# Shaping a minibinder against a fungal EthD domain

A lysine stands out on one helix of this EthD domain-containing protein from leotiomyceta, offering both a positive tip and a long hydrocarbon stem. An 89-residue minibinder lays its third and fourth helices across it and the neighbouring surface.

Target sequence: MESQQLLALTICGYKKSDISEEDYRHYMTKVHAPLVAGLMEKYGFVSWNMTHNTSATRPEMAKLYDPQFANVADYDAIVQIVFKDVDDFVRMKADPHFMKSVTPDHEKFADTKRSKYVTHLREE

Starting binder: MEIKELIDRLEEAVKDNPELKTALAERIKKARENLNSNFESLYDLVDAAFDKAAKEVNEGILSEDAYDKIADIAEELGEAFEEERKKNQ

The two are predicted to dock like this:
Amino acid sequence: MESQQLLALTICGYKKSDISEEDYRHYMTKVHAPLVAGLMEKYGFVSWNMTHNTSATRPEMAKLYDPQFANVADYDAIVQIVFKDVDDFVRMKADPHFMKSVTPDHEKFADTKRSKYVTHLREE
Amino acid sequence: MEIKELIDRLEEAVKDNPELKTALAERIKKARENLNSNFESLYDLVDAAFDKAAKEVNEGILSEDAYDKIADIAEELGEAFEEERKKNQ
Repeated sequence: MESQQLLALTICGYKKSDISEEDYRHYMTKVHAPLVAGLMEKYGFVSWNMTHNTSATRPEMAKLYDPQFANVADYDAIVQIVFKDVDDFVRMKADPHFMKSVTPDHEKFADTKRSKYVTHLREE
Repeated sequence: MEIKELIDRLEEAVKDNPELKTALAERIKKARENLNSNFESLYDLVDAAFDKAAKEVNEGILSEDAYDKIADIAEELGEAFEEERKKNQ
């Protein structure tokens, strides 16, 4: 069976300055993510993942420095969401629970003014 | 609202849905047993509530209104557990 062409949204985010790194990571993974993942399941999303940079991991990753790739991004978290159709994402964003709960929840842990958003064609 | 009351409300919200009630039964039991000690079992309940309810809505088994009630309770539980975790630091 031929592979289906998929889309991805990558969210590159920063924690709010007034919370600890541990509280940011814990809130995102244990409180926020289950809510959003449930909605993504409800609307038939393909997959998602979340990665964090922490004060413990950043020095270790510096060992991978390569002059060819000198511009190192400093995001605190990267989330990638994979879906078949942009309209599924549009419908999820219009869900009353997303509007009531997910959207305001971002302000509890993220510096939303610094966030970057990129949409991709997912290649096999 | 107290975590115990939220767990009771979640159990009540799923009582008339046999598959969801069964899927969450052990997690509800473990969450009650660990109210004051082990937050991992509490977070596991929250995660399962969102996941299982969302799957049943997607399958057409659970109504949108029932999903909204379960999701609201699960959200409040997650917030309450996080608040309690921070107090234990």

Nothing here is measured: the structures are computed, and each effect on binding is judged from how a predicted interface is rated. Every round mutates the baseline, the best binder so far.

## 1. Phe50Tyr and Ala54Gly

On binder helix 3, Phe50 rests on target Pro34 and Leu35, and Ala54 against target Gly38, Glu41 and Lys42. The pair brings a large predicted gain and becomes the baseline. Tyr50 keeps the same partners, Gly54 only grazes its neighbours, and binder Asn58 gains a hydrogen bond to the Lys42 backbone. Removing the methyl group may let the helices settle closer, though neither mutation is tested alone.

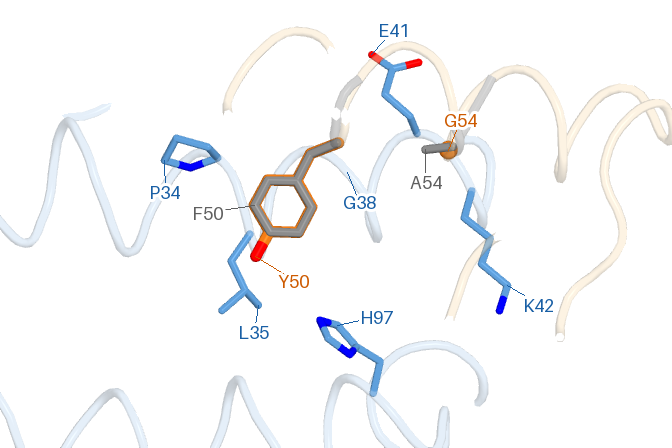
Phe50Tyr and Ala54Gly by target Pro34, Leu35, Gly38, Glu41 and Lys42, with old side chains gray, new ones orange and target residues blue. The close-ups each come from a single predicted structure, whose polar contacts are dashed; only those that persist from model to model count as bonds in the text.

## 2. Gly78Gln

Gly78, on binder helix 4, just brushes target Val31. The prediction is essentially unchanged, and the baseline stays. Gln78 leans on Val31 and hydrogen-bonds to its backbone, but binder Glu79 loses its salt bridge to target Lys108, which may offset the benefit.

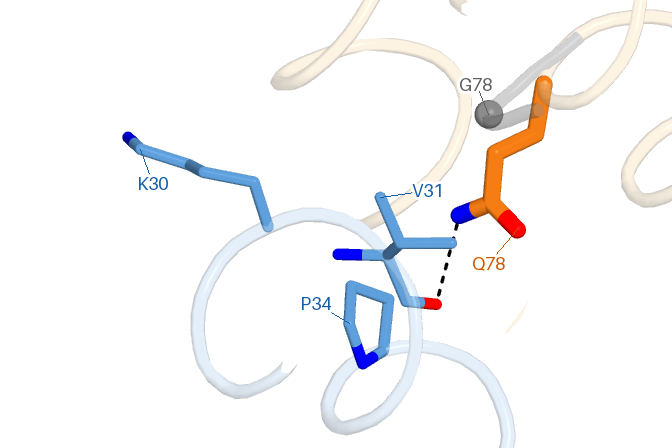
Gly78Gln beside target Lys30, Val31 and Pro34.

## 3. Lys55Tyr, Tyr67Arg and Ala71Val

Binder Lys55 lies against target Glu41, Tyr67 against Leu39 and Lys42, and Ala71 against His97. This variant comes out far behind in the prediction and is dropped. It has no reliable docking position, so new contacts cannot be read. Arginine near the positive Lys42 is one plausible liability among the three.

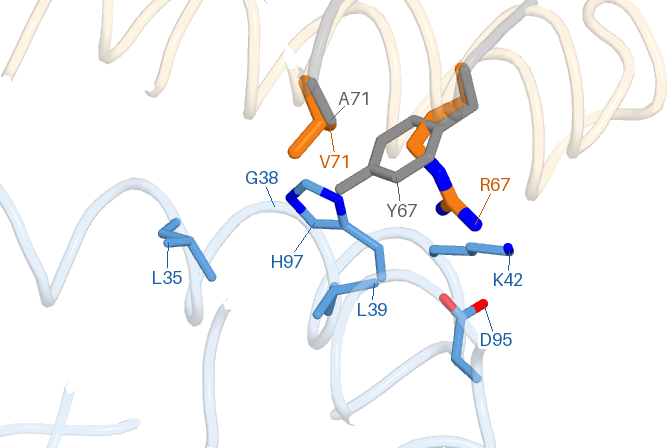
Tyr67Arg and Ala71Val, overlaid on the earlier design's pose, near target Leu39, Lys42 and His97.

## 4. Tyr50Phe and Glu82Asp

Tyr50 covers target Pro34 and Leu35. Binder Glu82 hydrogen-bonds to target His26, touches Tyr27 and Val31, and sits near the like-charged Asp23. The variant draws level in the prediction and is not kept. Phe50 retains both partners, while Asp82 still reaches His26 and Val31. The tyrosine hydroxyl seems dispensable, pointing tentatively to Gly54 as the source of round 1's gain.

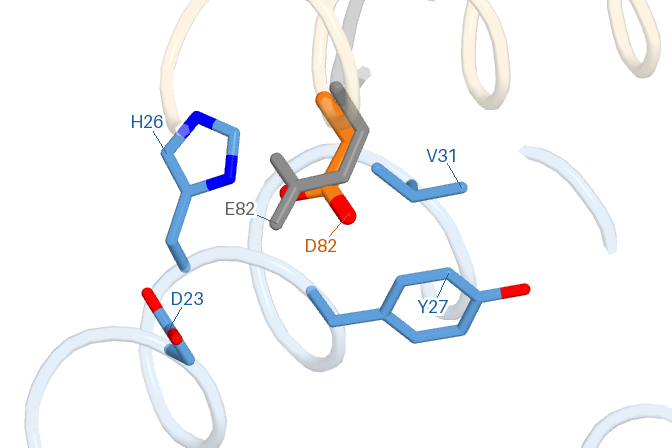
Glu82Asp among target Asp23, His26, Tyr27 and Val31.

## 5. Val57Tyr and Tyr67Phe

Binder Val57 and Tyr67 both flank target Lys42, with Tyr67 also meeting Leu39. The result is a predicted loss, so the baseline holds. Both replacements keep those partners, though binder Glu64 no longer nestles against Lys42. A ring at 57 may crowd the lysine, but the contacts give no clear explanation.

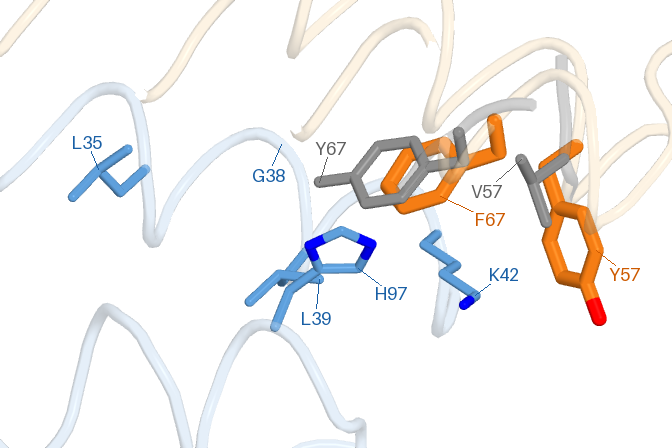
Val57Tyr and Tyr67Phe around target Leu39, Lys42 and His97.

## 6. Ala71Met

The binder's small Ala71 touches target His97. With methionine, the design is expected to be a stronger binder and becomes the baseline. Met71 spans His97 and target Leu39, taking over the leucine contact from Tyr67, while binder Asp68 and Glu75 gain hydrogen bonds to His97. The long, flexible side chain probably fills space that alanine leaves empty.

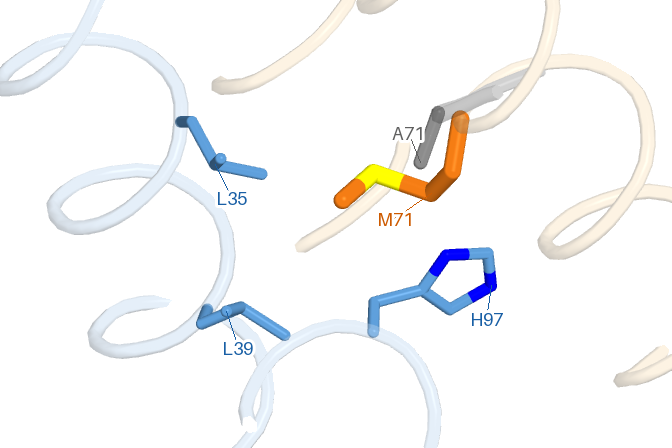
Ala71Met among target Leu35, Leu39 and His97.

## 7. Asp47Tyr, Asp51Asn and Glu79Asp

Binder Asp47 touches target Pro34, Asp51 sits near the similarly negative Glu41, and Glu79 pairs with Lys108. Neither gain nor loss is predicted, and the baseline remains. Tyr47 stays on Pro34, Asn51 skims Gly38 and Glu41, and Asp79 makes no lasting contact. Relieving a repulsion may balance losing a salt bridge, or both may matter little.

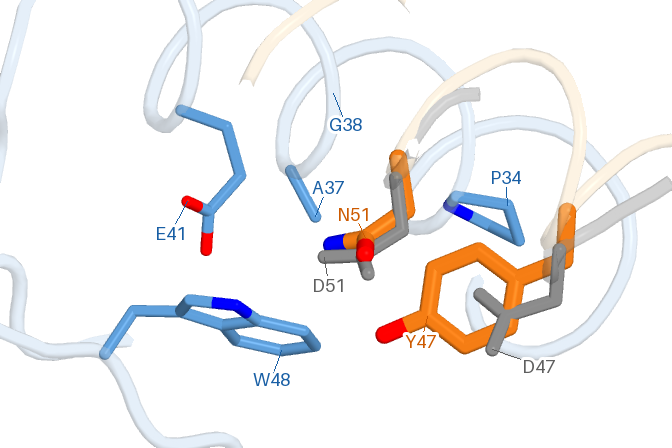
Asp47Tyr and Asp51Asn near target Pro34, Gly38 and Glu41.

## 8. Tyr43Gln and Met71Gln

Binder Tyr43 lies on target His26 and Lys30, hydrogen-bonding to the histidine, and Met71 meets Leu39 and His97. The prediction barely moves, so neither mutation is adopted. Gln43 rests on Lys30 and bonds to its backbone, while Gln71 keeps only His97. Since glutamine resembles methionine in length, reach may count for more than greasiness at 71.

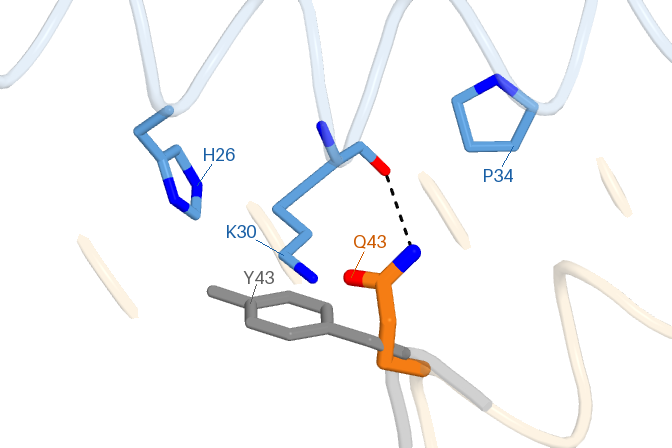
Tyr43Gln beside target His26, Lys30 and Pro34.

## 9. Glu40Met, Asp51Asn and Gln89Asp

Binder Glu40 forms a salt bridge with target Lys30, Asp51 neighbours Glu41, and the terminal Gln89 hydrogen-bonds to Asp23. The variant ties with the baseline in the prediction and is set aside. Met40 lies against Lys30, Asn51 is again marginal, and Asp89 has no stable partner. Nonpolar contact with the lysine may stand in for charge pairing.

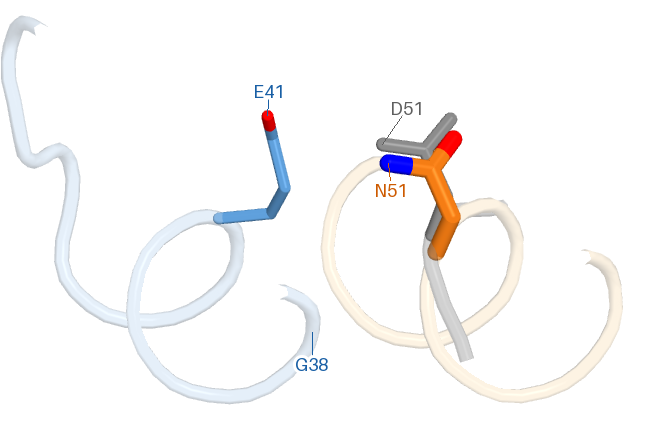
Asp51Asn next to target Gly38 and Glu41.

## 10. Lys55Gln and Gly78Trp

Binder Lys55 leans on target Glu41, and Gly78 scarcely reaches Val31. A large predicted loss follows, leaving the baseline in place. No trustworthy binding geometry emerges. Position 78 accepts glutamine but may lack room for a rigid indole, and losing the positive charge near Glu41 could also contribute.

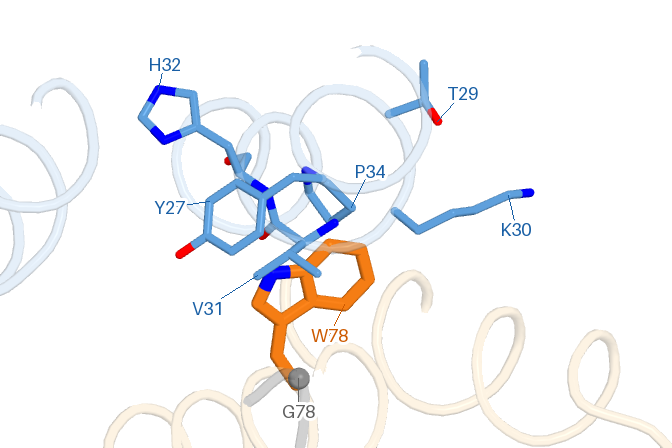
Gly78Trp, overlaid on the earlier design's pose, near target Lys30, Val31 and Pro34.

## 11. Lys55Tyr and Asp68Ile

Lys55 contacts target Glu41, while binder Asp68 hydrogen-bonds to target His97. The variant is expected to be a much weaker binder and is discarded. Tyr55 hardly meets Glu41, Ile68 finds no regular partner, and binder Glu75 loses its hold on Leu35 and His97. Helix 4 apparently loosens, although either mutation could be responsible.

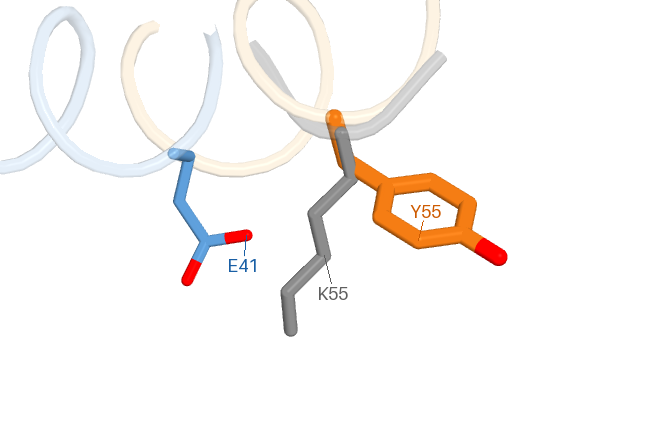
Lys55Tyr beside target Glu41.

## 12. Asn58Gln, Glu64Met and Glu75Met

Binder Asn58 bonds to the backbone of target Lys42, and Glu64 pairs with its charge. Glu75 touches target Leu35 and hydrogen-bonds to His97 and Ser101. Together the mutations come out far behind in the prediction and are not retained. Gln58 touches Lys42 without the backbone bond, Met64 only grazes it, and Met75 keeps just Ser101. Stripping the lysine's polar partners is a likely cause, perhaps compounded by the lost Leu35 contact.

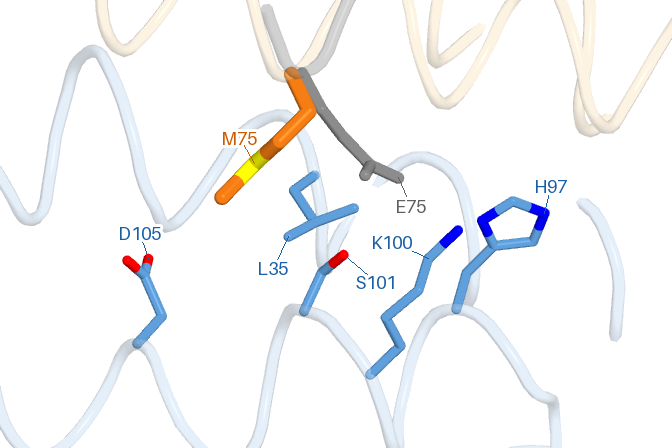
Glu75Met near target Leu35, His97 and Ser101.

## 13. Glu40Lys, Asp68Glu and Lys86Ile

Binder Glu40 pairs with target Lys30, Asp68 bonds to His97, and Lys86 brushes Asp23. The outcome is a predicted loss, and the baseline stands. Glu68 preserves the hydrogen bond and Ile86 remains peripheral, but Lys40 has no persistent contact. Since neutral methionine is tolerated at 40, repulsion from Lys30 is a reasonable suspect.

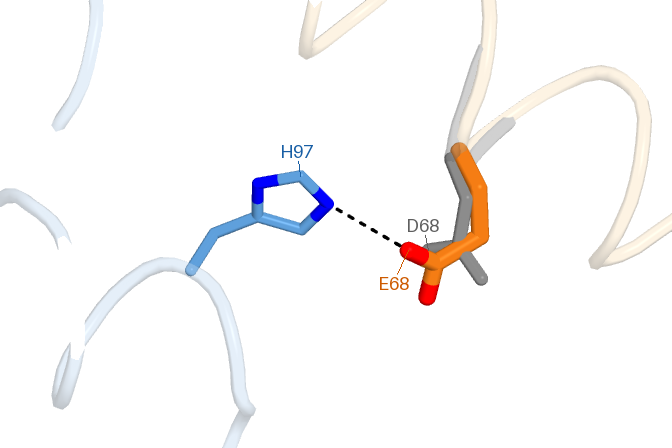
Asp68Glu beside target His97.

## 14. Asp47Ser, Lys52Leu and Glu75Ile

Binder Asp47 touches target Pro34, Lys52 has no consistent partner, and Glu75 meets Leu35, His97 and Ser101. This combination comes out ahead in the prediction and becomes the baseline. Ser47 skims Pro34, Leu52 stays off the target, and Ile75 gives up the hydrogen bonds but rests on Leu35. Around His97, binder Asp72 takes over hydrogen bonding from Asp68, which now lies against the histidine, as does Tyr67. Isoleucine plausibly suits the nonpolar leucine better than glutamate does, but the credit cannot be divided.

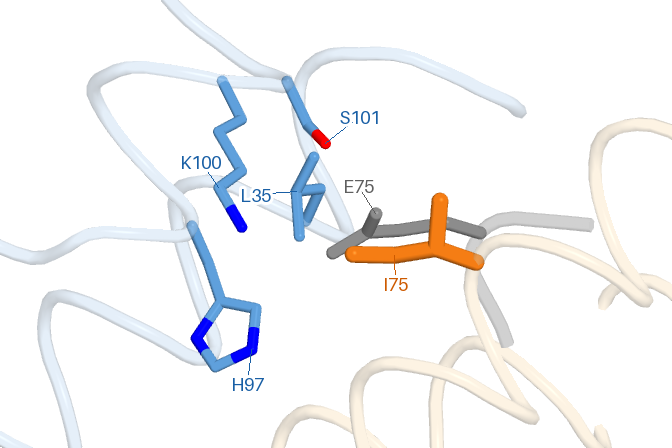
Glu75Ile near target Leu35, His97 and Ser101.

## 15. Glu40Tyr and Tyr67Trp

Glu40 holds its salt bridge with target Lys30, and Tyr67 now sits against target Lys42 and His97. The predicted loss is large, and both mutations are dropped. The binder cannot be placed with confidence. Tryptophan may be too broad for the space at 67, though a ring at 40 could also interfere.

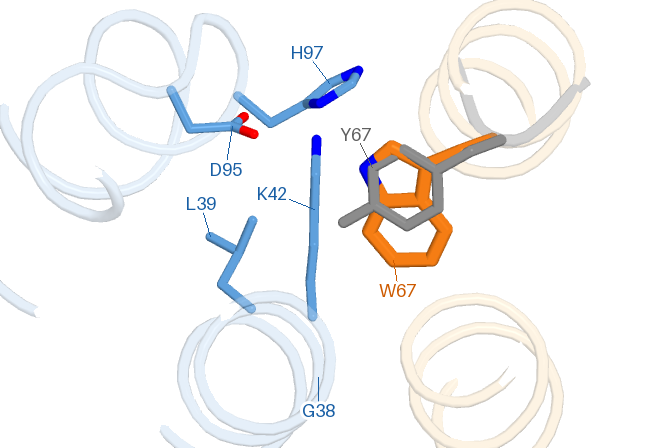
Tyr67Trp, overlaid on the earlier design's pose, near target Leu39, Lys42 and His97.

## 16. Tyr50Gln, Lys55Asp and Asp68Glu

Tyr50 covers target Pro34 and Leu35, Lys55 lightly brushes Glu41 and Lys42, and Asp68 rests on His97. The variant is expected to bind far more weakly, so the baseline is unchanged. Its position on the target is unresolved. Removing the ring from a nonpolar patch and placing an acid near Glu41 are both plausible causes.

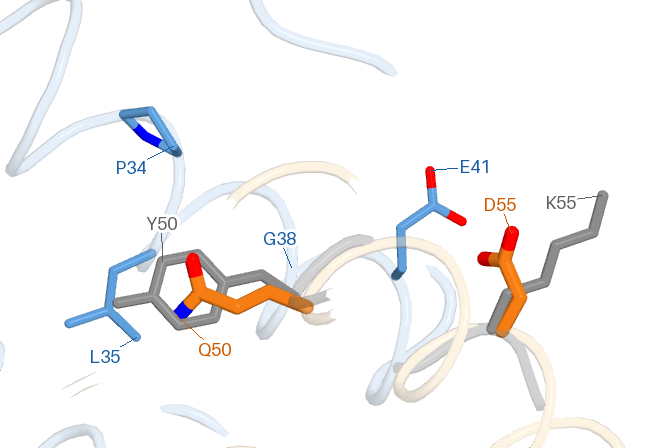
Tyr50Gln and Lys55Asp, overlaid on the earlier design's pose, near target Pro34, Leu35 and Glu41.

## What the target wants

The best design comes from round 14 and carries Asp47Ser, Phe50Tyr, Lys52Leu, Ala54Gly, Ala71Met and Glu75Ile. It comes out far ahead of the start in the prediction, with a confidently modelled interface.

Final binder: MEIKELIDRLEEAVKDNPELKTALAERIKKARENLNSNFESLYDLVSAAYDLAGKEVNEGILSEDAYDKIMDIAIELGEAFEEERKKNQ

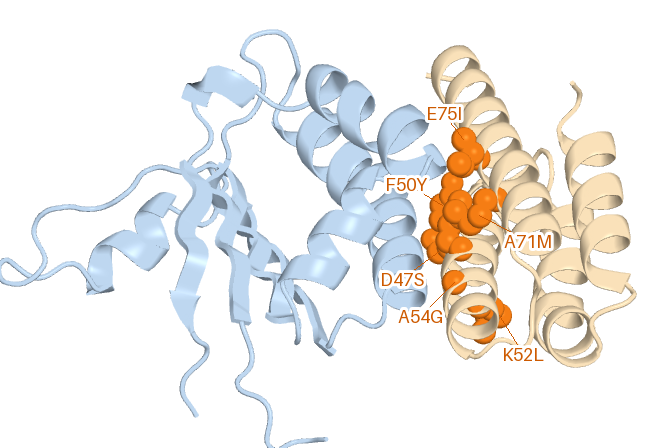
The final complex, with the target pale blue, the binder pale orange and side chains that differ from the start as orange spheres.

The predictions favor nonpolar cover for target Pro34 and Leu35, with an aromatic ring at binder position 50 and, less certainly, isoleucine at 75. Glycine at 54 appears to suit the close approach to target Gly38. Target His97 is best served by a long side chain at 71, the only improvement isolated by a single mutation, with binder Tyr67, Asp68 and Asp72 around it.

At target Lys42, the favored designs keep Val57 and Tyr67 alongside, Asn58 on the backbone and Glu64 opposite the charge. The end of the site near target His26 and Lys30, held by binder Glu40, Tyr43, Glu82 and Arg85, tolerates methionine at 40, glutamine at 43 and aspartate at 82.

The predictions argue against lysine or tyrosine at 40, tyrosine at 57, glutamine at 50, tryptophan at 78, removing the polar partners of Lys42, and replacing Lys55, Tyr67 or Asp68. Each of these is tried only alongside other mutations, so the warnings remain provisional.